The target was the bacterial UPF0102 protein SAMN02745221_01812.

Target sequence: MKRELGRWGEKIASDYLMQKGYKILARNYYTRYGEIDIICQRDGILVLVEVKTRQNLHYGEPEEAVTTRKISHIRKAAAVYLNQTDVFYKEIRFDVISILLEEKRYEIKHIENAFY

Starting minibinder: SEEEEELEKEKEKYERAKKSFEALVEKVKGMGPLAKSEPALLFFPYYDLFAEFFDFLAEALEEKDVEDAKDLVDILENTEKKLKALLAAIEAEQ

The two are predicted to dock like this:
């Protein structure tokens, strides 16, 4: 259930990003430091995206923050990606895409520069 | 010991790489109009991301984490190679 919901959320996030003109460079990029859910690029900006998918959230419940340790691991994983590819960028950005599934619909919230 | 010997080897690589990164960035900064060339505009953001990795490597060495130190050294040495290629591209703009 949880794993299937996460995969569904990542597909929705990927489709959303493509509709917004992002080029998807990698999905579920695994390293010894951790995973980057989506790596994409638009207008010379390299964007690393954390996808958070939640179901039936009660009103007023806070979205879980990305911890300092997680941020450090995401930055290290990005370095591995950049070392293994020929991608160059003018800027790097870290985003969160939050997907809330409510009964038979979902809402997407794209938070640009969600962490540094 | 074998572990201490490996750790000292990675520490030597850390010191060499750190001096190389510092020399590369100082050289590009000193290139006048070429410091604003297209390859230089790629150099600085790439350099900035990886420069903090020396802090990660110093931490790994202090904690005697040989495997993490080796991985971080590999990352930094590969990055150094790419920065040198960008420097060569900047020099070609002359």
């Amino acid at each position: 259930m949880k794993r299937e919901l996460g995969r569904w959320g990542e597909k929705i996030a990927s489709d959303y990003l493509m509709q917004k003109g992002y080029k998807i460079l990698a999905r579920n990029y695994y390293t010894r430091y951790g995973e980057i859910d989506i790596i994409c690029q638009r207008d010379g900006i390299l964007v690393l995206v954390e996808v958070k998918t939640r179901q039936n959230l009660h009103y007023g419940e806070p979205e879980e923050a990305v911890t300092t340790r997680k941020i450090s691991h995401i930055r290290k994983a990005a370095a591995v990606y950049l070392n293994q590819t020929d991608v160059f960028y003018k800027e790097i950005r870290f985003d969160v895409i939050s997907i809330l599934l409510e009964e038979k619909r979902y809402e997407i919230k794209h938070i640009e520069n969600a962490f540094y | 010991s074998e572990e201490e010997e490996e750790l000292e080897k990675e520490k030597e690589k850390y010191e060499r790489a750190k001096k190389s990164f510092e020399a590369l960035v100082e050289k590009v900064k000193g290139m006048g109009p070429l410091a604003k060339s297209e390859p230089a505009l790629l150099f600085f953001p790439y350099y900035d991301l990886f420069a903090e990795f020396f802090d990660f490597l110093a931490e790994a060495l202090e904690e005697k984490d040989v495997e993490d130190a080796k991985d971080l050294v590999d990352i930094l040495e590969n990055t150094e190679k790419k920065l040198k290629a960008l420097l060569a591209a900047i020099e070609a703009e002359q």

All structures and binding outcomes described here were predicted by computation, and none was measured.

## Candidate 1: positions 45 and 68

With Pro45→Leu and Asp68→Ser, the binder was predicted to bind more tightly, and this became the working design. In helix 2, Pro45 had rested against target Lys90, whereas Leu45 reached the hydrophobic target Ile92. In helix 3, Asp68's salt bridge to target Arg32 and hydrogen bond to target Tyr33 gave way to a serine hydrogen bond with that arginine. Leucine generally suits a helix better than proline, but neither substitution was tested alone.

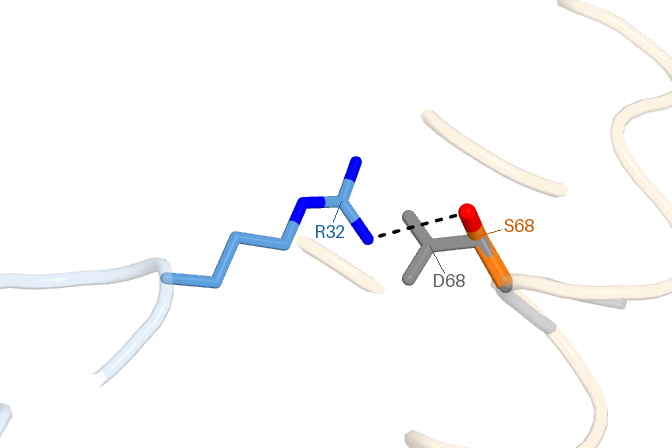
Asp68→Ser beside target Arg32, with the old binder laid onto the new pose, the old side chain in gray, the new in orange and the target in blue. Only one of the repeated predictions is pictured each time, with dashes for its possible hydrogen bonds; the text goes by what most predictions agree on, which may be fewer bonds.

## Candidate 2: position 46

Tyr46→Ala was predicted to diminish binding and was dropped. The helix 2 tyrosine had packed against target Leu82, while alanine made no lasting contact. A methyl group was probably too small to cover this hydrophobic surface.

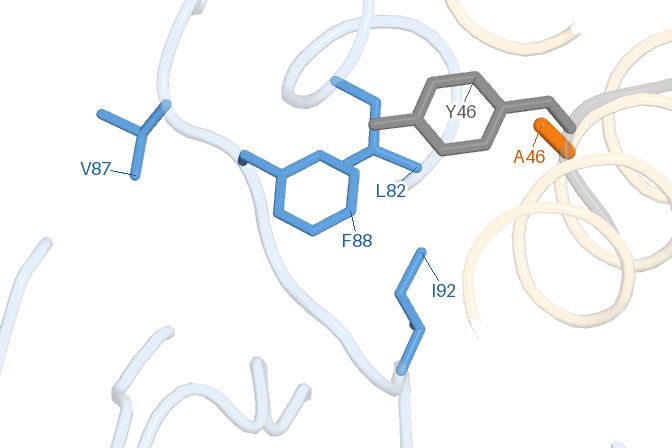
Tyr46→Ala with target Leu82, Val87, Phe88 and Ile92.

## Candidate 3: positions 48 and 53

Pairing Asp48→Leu with Phe53→Tyr in helix 2 was computed to be highly unfavorable. In the working design, Asp48 formed a salt bridge with target Arg75, and Phe53 nestled among target Tyr33, Lys76, Ala79 and Val80. The candidate could not be placed reliably on the target, leaving no new contacts to interpret.

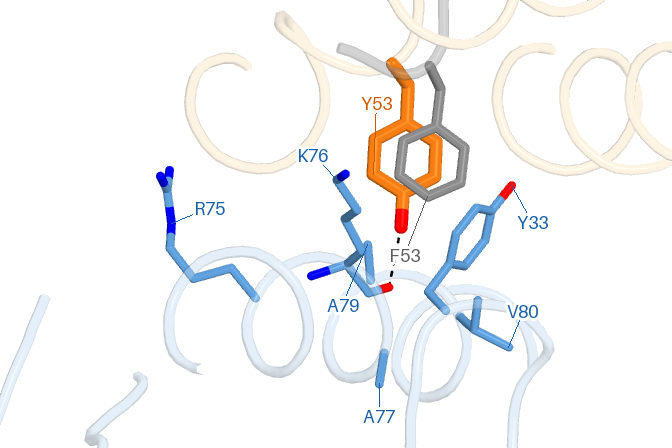
Phe53→Tyr among target Tyr33, Lys76, Ala79 and Val80.

## Candidate 4: positions 45, 53 and 86

Predicted affinity was far lower with Leu45→Glu, Phe53→Asn and Leu86→Val, and no dependable binding arrangement emerged. All three altered hydrophobic contacts: Leu45 with target Ile92, Phe53 with the patch around target Ala79, and helix 3's Leu86 with target Phe88. Polar or smaller replacements plausibly spoiled that packing, though their separate effects were unknown.

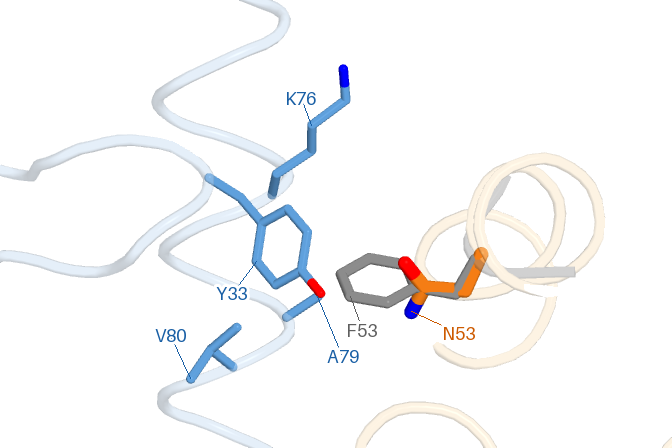
Phe53→Asn laid onto the earlier pose, with target Tyr33, Lys76, Ala79 and Val80.

## Candidate 5: position 44

Phe44→Leu was predicted to boost binding and joined the working design. Neither side chain at this helix 2 position touched the target consistently. Elsewhere, binder Lys82 gained a salt bridge to target Asp86, and binder Ile75 lost contact with target Asn83. The benefit may have been indirect, as the contacts offered no clear explanation.

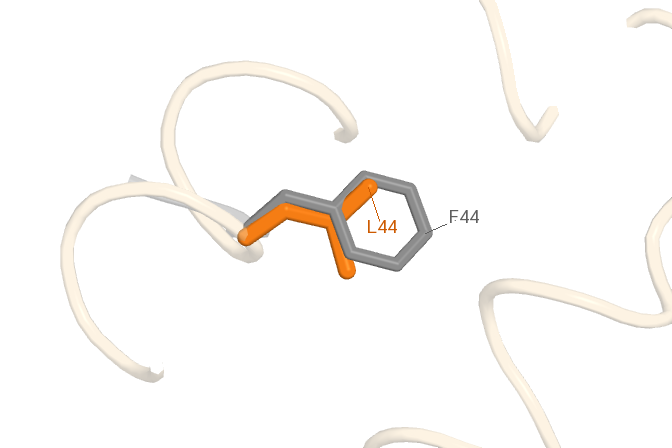
Phe44→Leu, with no target residue close enough to draw.

## Candidate 6: position 53

Carrying Phe53→Tyr alone, the binder was predicted to bind much more weakly. Tyrosine still packed against target Lys76 and Ala79 and added a hydrogen bond to the Lys76 backbone, but it lost phenylalanine's contacts with target Tyr33 and Val80. The extra hydroxyl may have pushed the ring out of a snug fit, a cost the new hydrogen bond apparently could not repay.

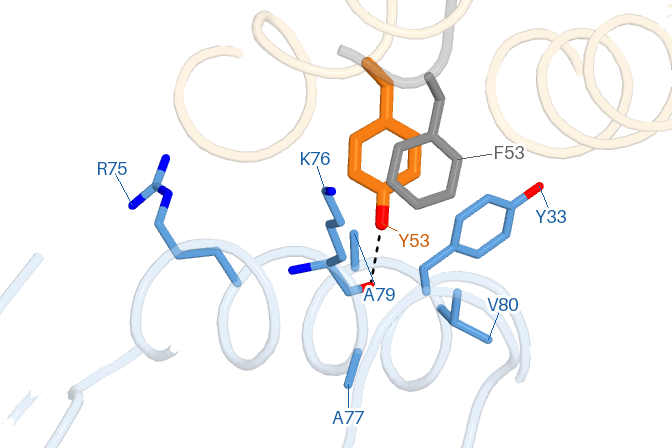
Phe53→Tyr with target Tyr33, Lys76, Ala79 and Val80.

## Candidate 7: positions 53, 71 and 72

The combination of Phe53→Thr, Asp71→Gln and Leu72→Phe was computed to be favorable, and all three were carried forward. The binder shifted on the target, and Thr53 kept none of the old ring's contacts. In helix 3, Gln71 traded a salt bridge with target Arg32 for a hydrogen bond to target Tyr33. Phe72 retained leucine's packing against that tyrosine and also reached target Lys76.

The new ring at 72 may have taken over part of the old ring's role at 53, but no single substitution could be credited.

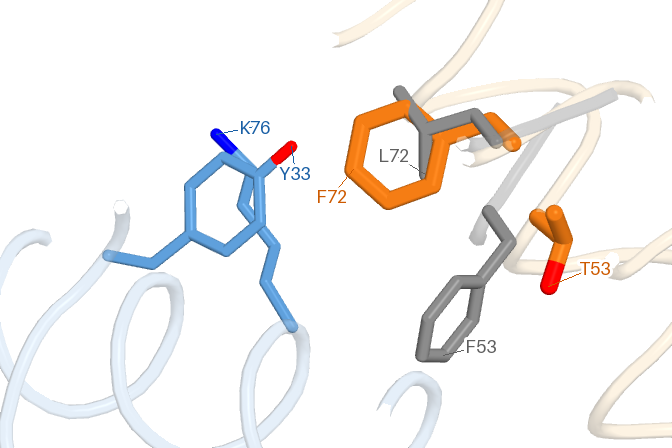
Phe53→Thr and Leu72→Phe near target Tyr33 and Lys76, with the old binder laid onto the new pose.

## Candidate 8: position 72

Phe72→Tyr was predicted to diminish binding sharply. The binder sat differently, and Tyr72 hydrogen-bonded to target Arg32 instead of packing against target Tyr33 and Lys76. The original site probably had trouble accommodating a hydroxyl at the ring's tip.

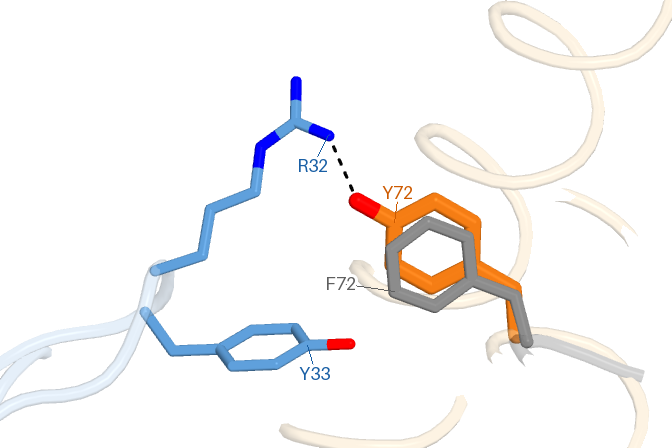
Phe72→Tyr near target Arg32 and Tyr33, with the old binder laid onto the new pose.

## Candidate 9: position 68

The reversion Ser68→Asp left predicted affinity essentially unchanged, so serine stayed. Both residues packed against target Tyr33 and hydrogen-bonded to it, while aspartate turned the hydrogen bond with target Arg32 into a salt bridge. The cost of stripping water from a charged group may have offset the added attraction.

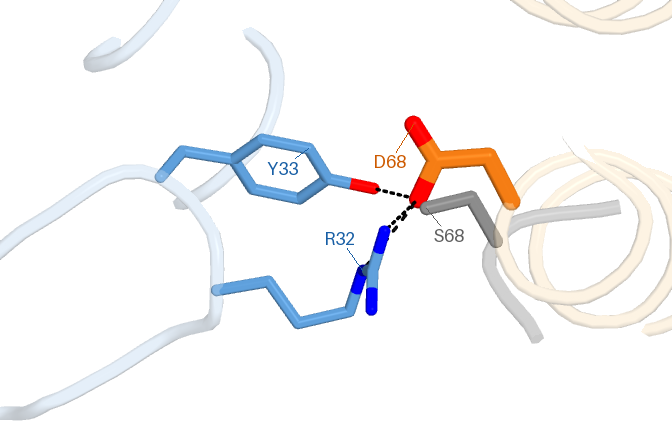
Ser68→Asp beside target Arg32 and Tyr33.

## Candidate 10: positions 59 and 65

Together, Glu59→Asp and Asp65→Gln gave a much lower predicted affinity. Glu59 in helix 2 had formed a salt bridge with target Lys76, and Asp65 in the following loop had done so with target Arg32. Neither replacement held a contact, and the binder changed its placement. Shorter reach at 59, lost charge at 65, or both could have been responsible.

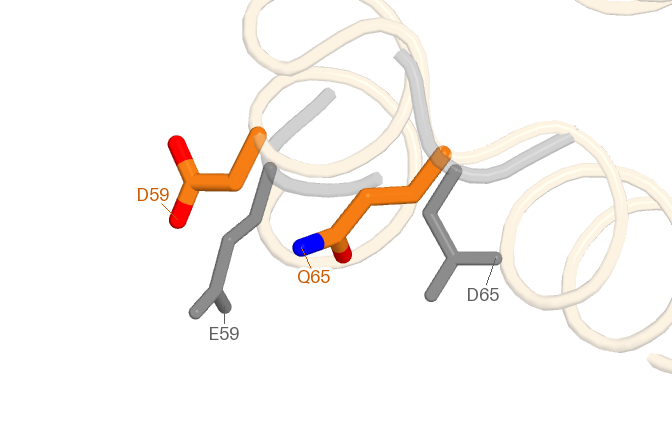
Glu59→Asp and Asp65→Gln, with the old binder laid onto the new pose and no target residue close enough to draw.

## Candidate 11: positions 46 and 65

A candidate with Tyr46→Met and Asp65→Tyr was predicted to bind far more weakly, and its modelled complex was too uncertain to interpret. In the working design, Tyr46 now lay against target Phe88 and hydrogen-bonded to the backbone of target Tyr89. Methionine lacked the hydroxyl for that bond, and Tyr65 lacked the charge to pair with target Arg32, so either loss might have mattered.

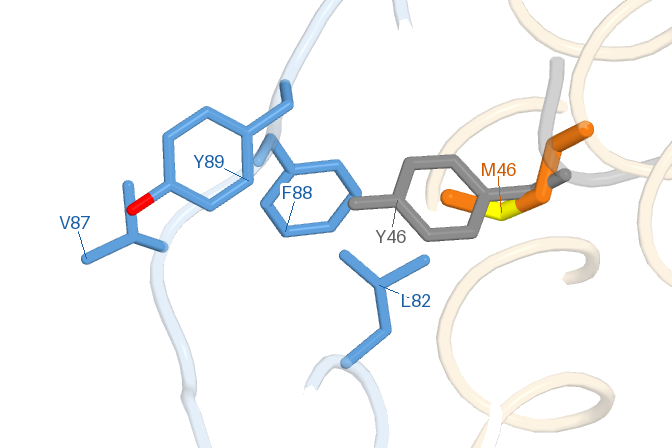
Tyr46→Met laid onto the earlier pose, with target Leu82, Val87, Phe88 and Tyr89.

## Candidate 12: position 71

Gln71→Tyr was computed to be strongly unfavorable. Glutamine's hydrogen bond to target Tyr33 was replaced by packing against target Tyr33 and Val80. Farther away, binder Leu42 and Leu45 lost contacts along target residues 89 to 91, although binder Leu49 and Phe50 gained packing. The bulky ring may have disturbed how helix 2 lay on the target.

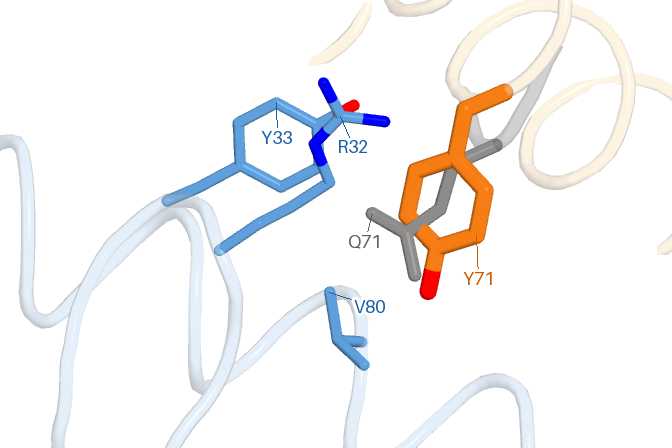
Gln71→Tyr with target Arg32, Tyr33 and Val80.

## Candidate 13: position 82

With Lys82→Phe in helix 3, predicted affinity was lower. Both side chains leaned on target Phe88, but only lysine hydrogen-bonded to the backbone of target Thr85. This loop seemed to suit lysine's combination of a hydrocarbon stem and a hydrogen-bonding tip.

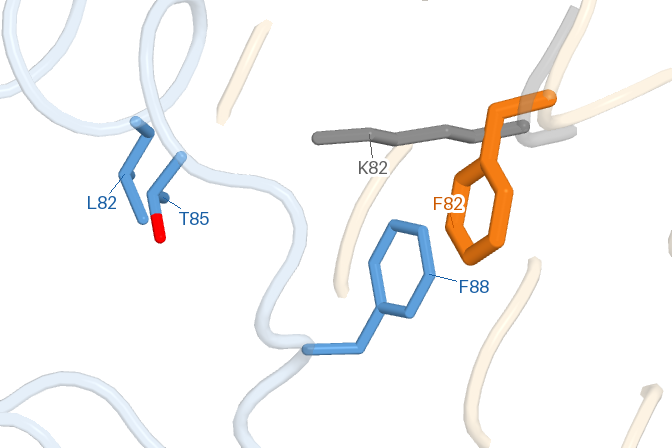
Lys82→Phe beside target Leu82, Thr85 and Phe88.

## Candidate 14: position 36

The loop substitution Lys36→Glu was predicted to boost binding and entered the working design. Neither residue engaged the target steadily. Binder Leu49 gained packing against target Ile92, while binder Leu45 and Glu67 lost contact with target Tyr89 and Arg32, respectively. These changes did not explain the result, though a more negative binder might have better complemented a site rich in lysine and arginine.

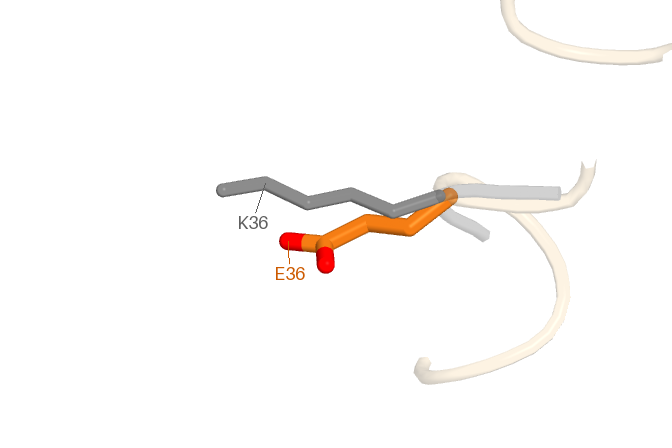
Lys36→Glu, with no target residue near enough to show.

## Candidate 15: positions 8, 72 and 79

Combining Glu8→Lys, Phe72→Trp and Thr79→Phe was computed to be unfavorable. Position 8 in helix 1 stayed out of the interface. Trp72 kept the packing against target Tyr33 and Lys76, hydrogen-bonded to that tyrosine and reached target Ala79. Binder Phe79, unlike threonine, touched target Ala79 and Leu82, while binder Ile75 lost its hold on that alanine. Crowding or the charge reversal may have outweighed the added contacts.

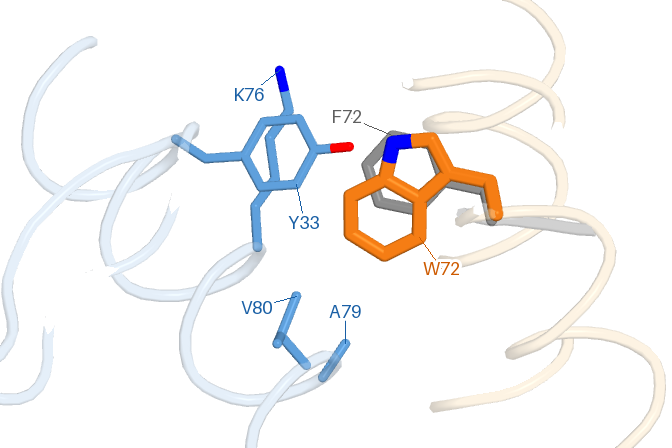
Phe72→Trp among target Tyr33, Lys76, Ala79 and Val80.

## Candidate 16: position 65

Asp65→His was predicted to diminish binding greatly. The salt bridge to target Arg32 disappeared, and histidine found no stable partner. Despite some gains elsewhere, hydrogen bonds from binder Ser68 to target Arg32 and from binder Asp74 to target Asn83 also vanished. This single substitution suggested that the negative charge at 65 was an anchor, consistent with candidates 10 and 11.

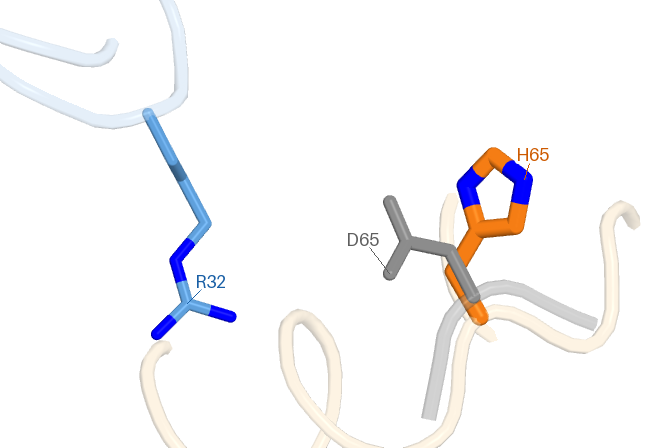
Asp65→His near target Arg32.

## What the predictions favored

Candidate 14 was the best design overall, with a predicted affinity far higher than the starting binder's. It carried Lys36→Glu, Phe44→Leu, Pro45→Leu, Phe53→Thr, Asp68→Ser, Asp71→Gln and Leu72→Phe.

Final sequence: SEEEEELEKEKEKYERAKKSFEALVEKVKGMGPLAESEPALLFLLYYDLFAETFDFLAEALEEKDVESAKQFVDILENTEKKLKALLAAIEAEQ

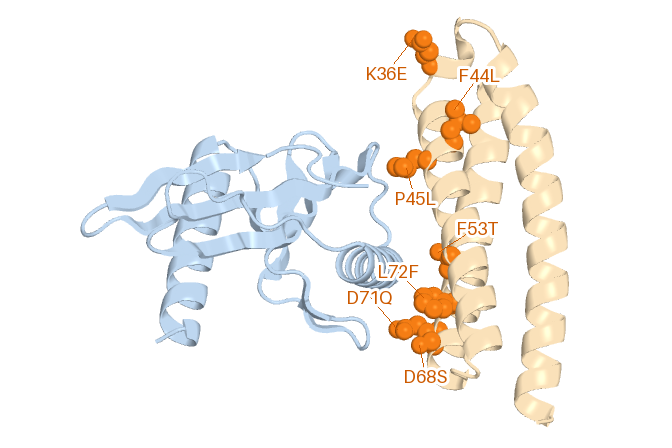
The final complex, with the target in pale blue, the binder in pale orange and side chains that differ from the start as orange spheres.

Around target Leu82 and the stretch from Phe88 to Ile92, the predictions favored hydrophobic cover from binder leucines 42, 45, 49 and 86. Binder Tyr46 and Lys82 combined packing there with hydrogen bonds to the target's backbone. Along the target helix, binder Phe56 and Ile75 supplied packing, while binder Asp74 and Asn78 hydrogen-bonded to target Asn83.

The favored design also met positive charges with acids, pairing binder Glu52, Glu59 and Asp65 with target Arg75, Lys76 and Arg32, respectively; the evidence was strongest for Asp65. Around target Tyr33, the preferred binder residues were phenylalanine at 72, a hydrogen-bonding glutamine at 71, and a small polar serine or aspartate at 68.

The predictions argued against removing the charge at 65, trimming Tyr46 to alanine, replacing Lys82 with phenylalanine, or putting tyrosine at 53, 71 or 72. New contacts were no guarantee of tighter predicted binding, especially when they displaced existing ones.